# Side-chain preferences of a minibinder against a bacterial amidase domain

An arginine on one of the target's helices is the landmark of this site, since the starting binder meets it with its first helix, its third helix and the loop leading into the third. Nearby lies a patch of aromatic side chains and histidines. The target is a bacterial N-acetylmuramoyl-L-alanine amidase domain-containing protein, and the binder is a helical protein of 64 residues. All structures and binding outcomes described here come from computational prediction, and none has been measured.

Target sequence: MPNWKPIVGLSFSSKEFDTYCHALQWNAWRPSFIVLHNTAVPTLANRPNGLNKNHIDNLVKYYRDDRKWSAGPHLFIDDHKIWVFTPLTMSGIHSPTWNKIALGVEMLGNYATEDFNKGRGAAVRENAVAAMATLCAVLGINPNTMKLHKEDPKTTHKCPGAKVNKVDVLNEVEQLLLLRHGNEHSVVHQ

Starting binder sequence: MTELEKKINEELLKYAEKLVADFSGKLTKEEIKILKELIKKIRKGIQPEIEDANLVQYAEQKVA

The predicted pose of the binder on its target:
Amino acid sequence: MPNWKPIVGLSFSSKEFDTYCHALQWNAWRPSFIVLHNTAVPTLANRPNGLNKNHIDNLVKYYRDDRKWSAGPHLFIDDHKIWVFTPLTMSGIHSPTWNKIALGVEMLGNYATEDFNKGRGAAVRENAVAAMATLCAVLGINPNTMKLHKEDPKTTHKCPGAKVNKVDVLNEVEQLLLLRHGNEHSVVHQ
Amino acid sequence: MTELEKKINEELLKYAEKLVADFSGKLTKEEIKILKELIKKIRKGIQPEIEDANLVQYAEQKVA
């Protein structure tokens, strides 16, 4: 009897998301790495104000009722917020080969055509990097294990688009982790 | 593939074909291209993925 996994449906700033993840109990399911996606459609232009609760509720209904899936990706990232969709402590549906062992992070946009280095796309990238840094920190995941969806041998998609440079994203996650670690130790005294 | 999965994929194919055939005037060229790619994928028996679902959901909402 397949059960629909509960959807969190809450949005967080990157700082709020960090607090949220540090409060979770990572006992039941511990993912081994992160797979980075983009939605492709809708694009950033299709969602000029980013995502809202109604957009998330419509995806829940579509996945559960029409596709008969038990879950979706773990995060949707827009240019303002990080949305938790599938609970982070349960497996998702996002990458045919890796669903059972990886977190799925979905960036709003089409990064075959939309700018990933400027404007709204850069804001999505910043939130995605922040979210992945948090996840790597709380789970003890090496950022270099991150996969792009298109690396899954079973996909037919070019997700997350050619403008996403894997090495650049990985380096940003690593630099953010180093910065956060240094700040933690620099709280030290006189 | 289970019989339920086949039925669901046939319904998704029907929706995607309807969007291209009846609502192409409300969709962009890129949206139509991606819908046509999805139609080919389902006809070949390849299981749709999360981004395929996102596309169809968005397109149905747009033309509603």

Each mutation is made in the binder and judged against the parent sequence, meaning the best design up to that point. A mutation is carried forward only when it improves on that parent.

## 1. Ile46 to Leu

Changing Ile46 to Leu moves predicted binding downward. In the parent, this loop residue rests against the target's Thr156, whereas the mutant cannot be placed on the target with confidence. The two side chains are equal in size, so the branching of isoleucine may matter to the contact or to the shape of the loop.

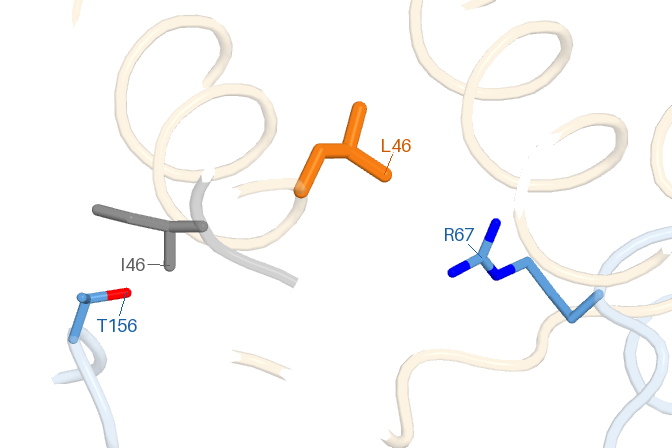
Ile46 to Leu, overlaid on the parent's pose, with the old side chain gray, the new one orange and target residues Arg67 and Thr156 blue. Only one of the repeated predictions is pictured each time, with dashes for its possible hydrogen bonds; the text goes by what most predictions agree on, which may be fewer bonds.

## 2. Ile34 to Met

Ile34 to Met is predicted to be strongly stabilizing for binding. Isoleucine, in helix 2, only grazes the target's Val41, while methionine packs against it. The longer, flexible side chain probably closes a gap between nonpolar surfaces. This mutant becomes the parent sequence.

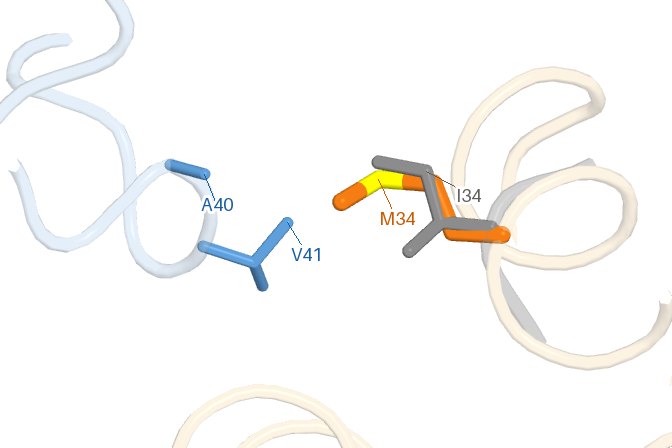
Ile34 to Met, with target residues Ala40 and Val41.

## 3. Glu51 to Arg

If Glu51 were changed to Arg, binding would be expected to suffer severely. This helix 3 glutamate hydrogen-bonds to the target's His149 and lies against His157 and Cys159. It also sits near the target's Glu106, so reversing its charge might seem attractive, yet the mutant has no reliable bound arrangement. Arginine is probably too long for this space and cannot replace the carboxylate as a hydrogen-bond acceptor.

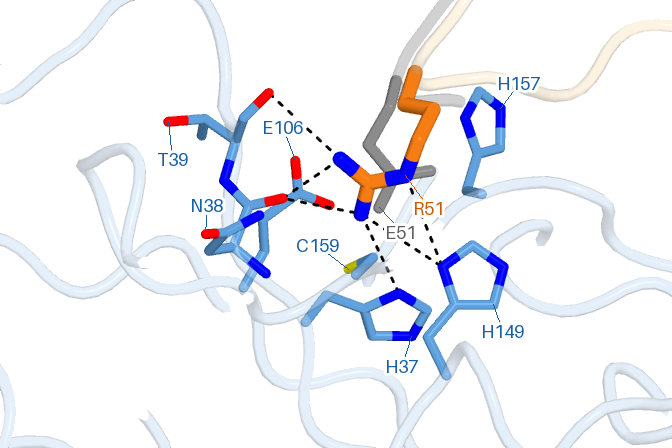
Glu51 to Arg, among target residues including His37, Glu106, His149, His157 and Cys159.

## 4. Ala53 to Val

Ala53 to Val leaves an about equally good binder in the prediction. From helix 3, either side chain touches the target's Tyr62, Tyr63, Arg67 and Trp69. The added bulk brings no new partner, and the binder's Val56 loses contact with Tyr62. Alanine stays.

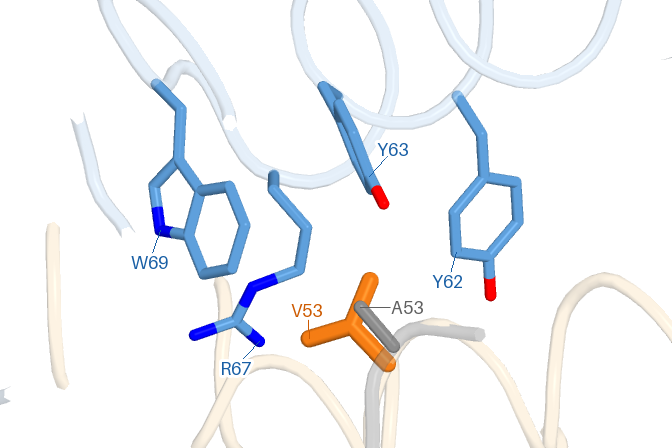
Ala53 to Val, with target residues Tyr62, Tyr63, Arg67 and Trp69.

## 5. Leu12 to Met

Leu12 to Met shifts predicted binding upward. Leucine, in helix 1, scarcely reaches the target's Tyr62 and Arg67. Methionine settles against Arg67, plausibly because an unbranched chain can lie along the arginine's hydrocarbon stem. The binder's Gln57 also gains a contact with the target's Asn58. Met12 joins Met34 in the parent sequence.

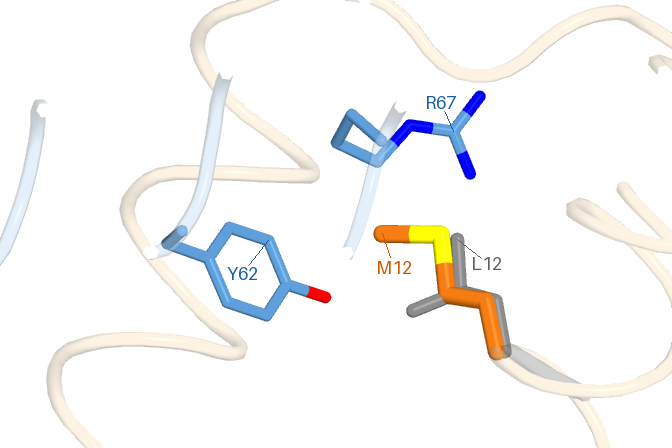
Leu12 to Met, with target residues Tyr62 and Arg67.

## 6. Ala53 to Val alongside Met12

On the updated parent, Ala53 to Val is computed to be roughly neutral for binding. Valine keeps alanine's partners on the target. Elsewhere, the binder's Lys41 gains a hydrogen bond to the target's His157, while its Pro48, Val56 and Gln57 part from Arg67, Tyr62 and Asn58, respectively. These changes may offset one another, and the mutation is not kept.

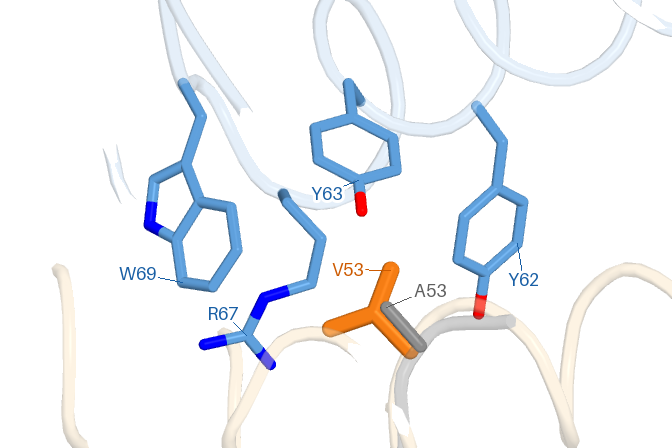
Ala53 to Val in the Met12 background, with target residues Tyr62, Tyr63, Arg67 and Trp69.

## 7. Tyr15 to Arg

If Tyr15 were changed to Arg, predicted binding would be largely untouched. The helix 1 tyrosine has no consistent partner, whereas arginine forms a salt bridge with the target's Asp66. The binder's Glu60 is no longer close to that like charge, but its Ile50 loses the target's His94. The new ion pair may do little more than repay the cost of shedding water. Tyrosine is retained.

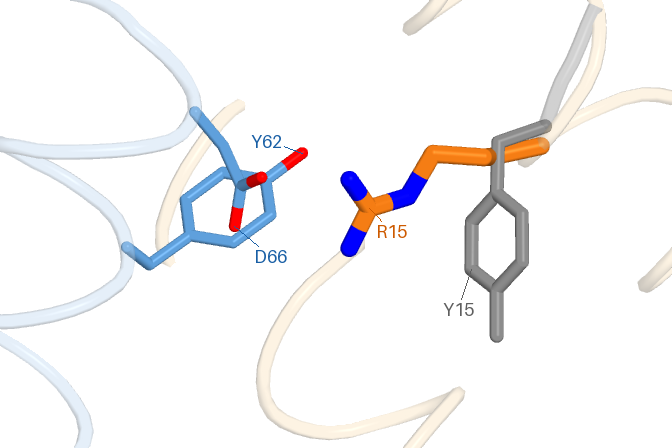
Tyr15 to Arg, with target residues Tyr62 and Asp66.

## 8. Met12 to Tyr

Met12 to Tyr yields what is predicted to be a much weaker binder. Methionine packs against the target's Arg67, but with tyrosine the binder's placement becomes uncertain. Since leucine also does less well than methionine, the position seems to need reach and flexibility together, which a rigid ring cannot supply.

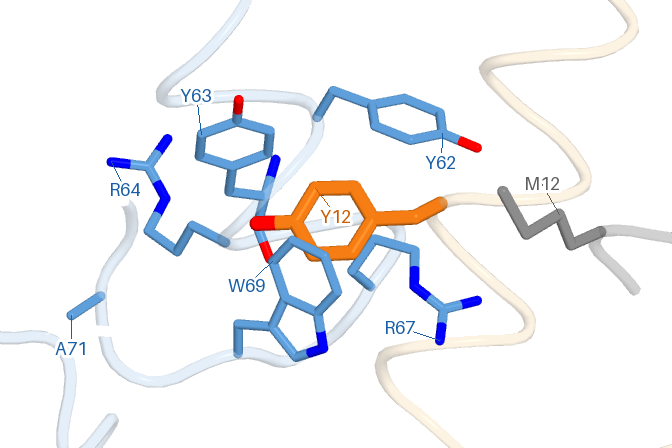
Met12 to Tyr, overlaid on the parent's pose, near target residues including Tyr62, Tyr63, Arg67 and Trp69.

## 9. Asn9 to Arg

Asn9 to Arg sends predicted binding sharply downward. Asparagine, in helix 1, hydrogen-bonds to the target's Arg67, and the mutant gives no dependable complex. A likely reason is that a neutral hydrogen-bond acceptor has become a bulky positive group facing another positive charge.

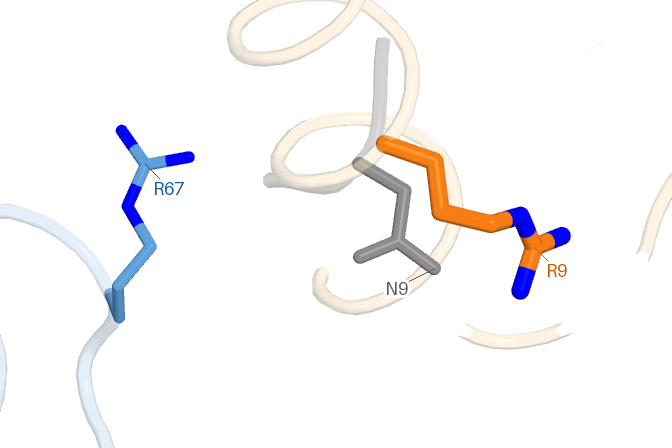
Asn9 to Arg, with target residue Arg67.

## 10. Leu55 to Gln

Leu55 to Gln is modelled as strongly destabilizing for binding. Leucine reaches from helix 3 to the target's Val41, the same residue that Met34 covers. No convincing pose emerges with glutamine, whose polar amide is presumably a poor match for this nonpolar contact.

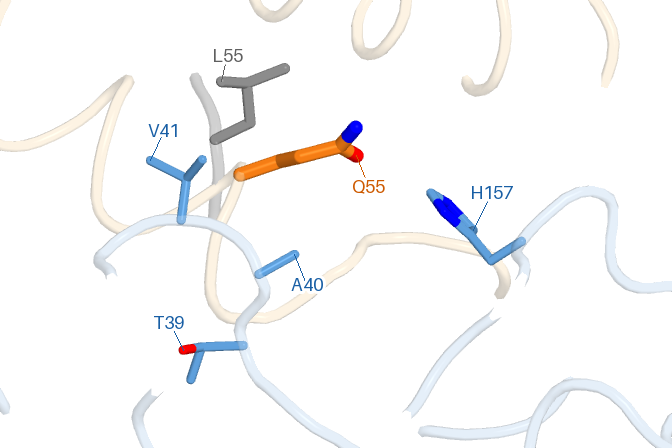
Leu55 to Gln, overlaid on the parent's pose, with target residues Thr39, Ala40, Val41 and His157.

## 11. Asn54 to Val

If Asn54 were changed to Val, predicted binding would be badly compromised. This helix 3 asparagine hydrogen-bonds to the target's Tyr63 and Glu106. Valine still touches Tyr63 but can form neither bond, which probably leaves polar groups unsatisfied. In addition, the binder's Glu51 trades packing against the target's His157 for the like-charged Glu106, and its Gln57 loses Asn58 and Leu59.

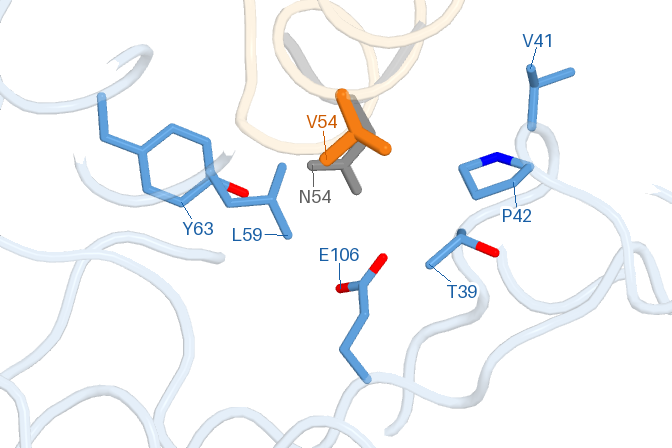
Asn54 to Val, among target residues including Leu59, Tyr63 and Glu106.

## 12. Ile50 to Val

Ile50 to Val makes the design a stronger binder in the prediction. At the start of helix 3, the parent's isoleucine contacts the target's Tyr63, Pro73 and His94. Valine keeps Pro73 and exchanges the others for Trp69 and Ile93, suggesting that the smaller side chain seats more comfortably. The target's His157 gains a hydrogen bond from the binder's Lys41 and loses its packing with Glu51. Val50 enters the parent sequence.

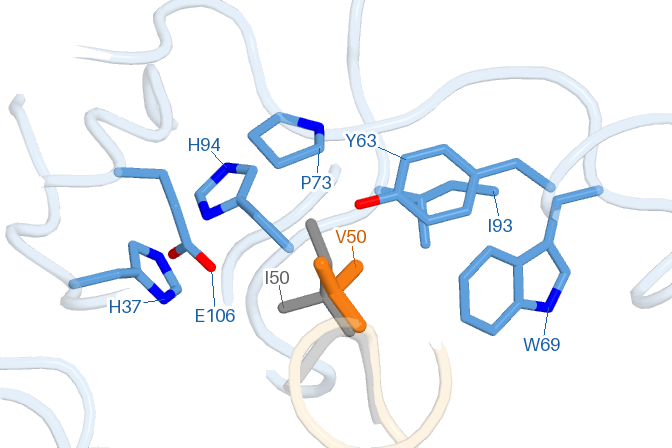
Ile50 to Val, among target residues including Tyr63, Trp69, Pro73, Ile93 and His94.

## 13. Ala53 to Val alongside Val50

With Val50 present, Ala53 to Val lowers predicted binding. Position 53 keeps its partners, and the binder's Glu49 gains a hydrogen bond to the target's Thr156. However, the binder's Ile46 and Val56 lose their packing on Thr156 and Tyr62, and its Asn54 loses the bond to Glu106. Because this mutation is neutral beside Ile50, the fit adopted with Val50 may leave less room near Trp69, which both positions touch.

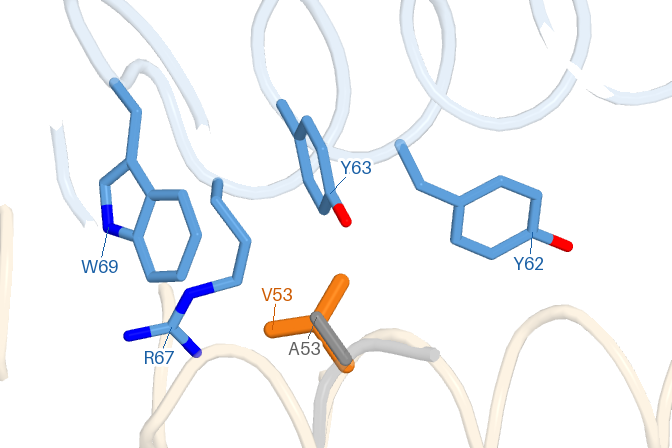
Ala53 to Val in the Val50 background, with target residues Tyr62, Tyr63, Arg67 and Trp69.

## 14. Lys41 to Arg

Lys41 to Arg is predicted to be about neutral for binding. From helix 2, both residues pack against and hydrogen-bond to the target's Thr156, which may be the more important interaction, although only lysine also bonds to His157. The binder's Glu51 regains contact with His157, while its Asn54 loses the bond to the target's Glu106, so that loss need not be costly. Lysine stays.

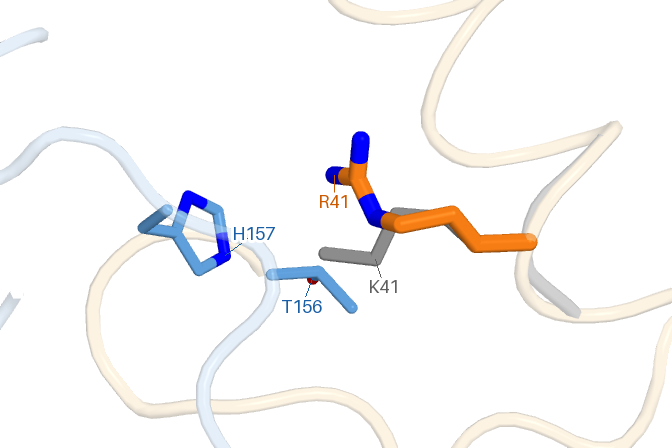
Lys41 to Arg, with target residues Thr156 and His157.

## 15. Glu31 to Val

If Glu31 were changed to Val, binding would be expected to stay much the same. Glutamate, in helix 2, only brushes the target's Asn46, and valine makes similarly faint contact with Val41. The position appears peripheral, and shifts elsewhere, including loss of the bond from the binder's Lys41 to the target's His157, have no clear net effect. The parent is unchanged.

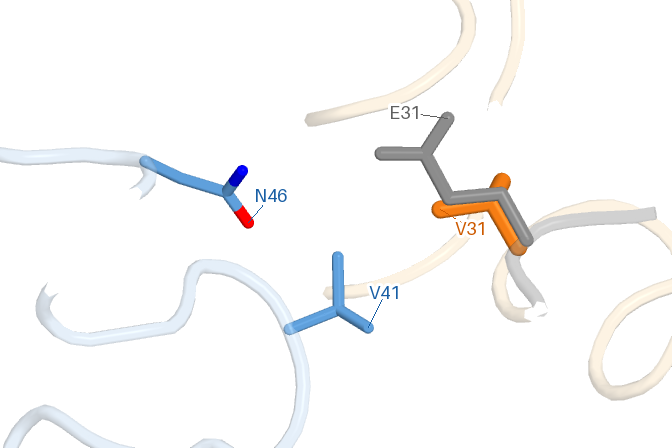
Glu31 to Val, with target residues Val41 and Asn46.

## The resulting design and what the target favors

The best design overall combines Leu12 to Met, Ile34 to Met and Ile50 to Val. It is predicted to bind far better than the starting sequence, and its interface is modelled with confidence.

Final binder sequence: MTELEKKINEEMLKYAEKLVADFSGKLTKEEIKMLKELIKKIRKGIQPEVEDANLVQYAEQKVA

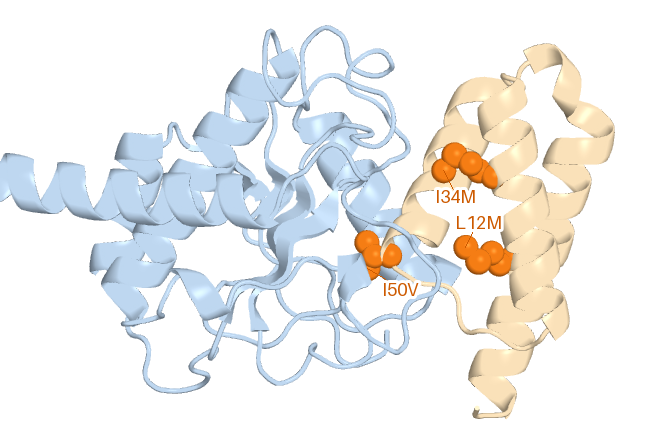
The final complex, with the target pale blue, the binder pale orange and side chains that differ from the start as orange spheres.

The predictions favor an interface centered on helix 3, with polar side chains where the target offers hydrogen bonds: Glu51 for the target's His37 and His149, and Asn54 for its Tyr63 and Glu106. Beside them, the compact Val50 and Ala53 suit the aromatic patch around the target's Trp69. The binder's Glu49, Asp52 and Tyr58 also form hydrogen bonds, although no mutant tests their importance.

Around this core, the target's Val41 prefers nonpolar cover from Met34 and Leu55, and its Thr156 is better served by isoleucine than leucine at binder position 46. The landmark Arg67 favors a neutral acceptor at binder position 9 and a flexible methionine at 12.

Within the binder, the predictions argue against arginine at 9 or 51, tyrosine at 12, a polar replacement at 55, loss of hydrogen bonding at 54, and extra bulk at 53 once Val50 is present. The substitutions tried at 15, 31 and 41 are tolerated but bring no predicted gain in binding.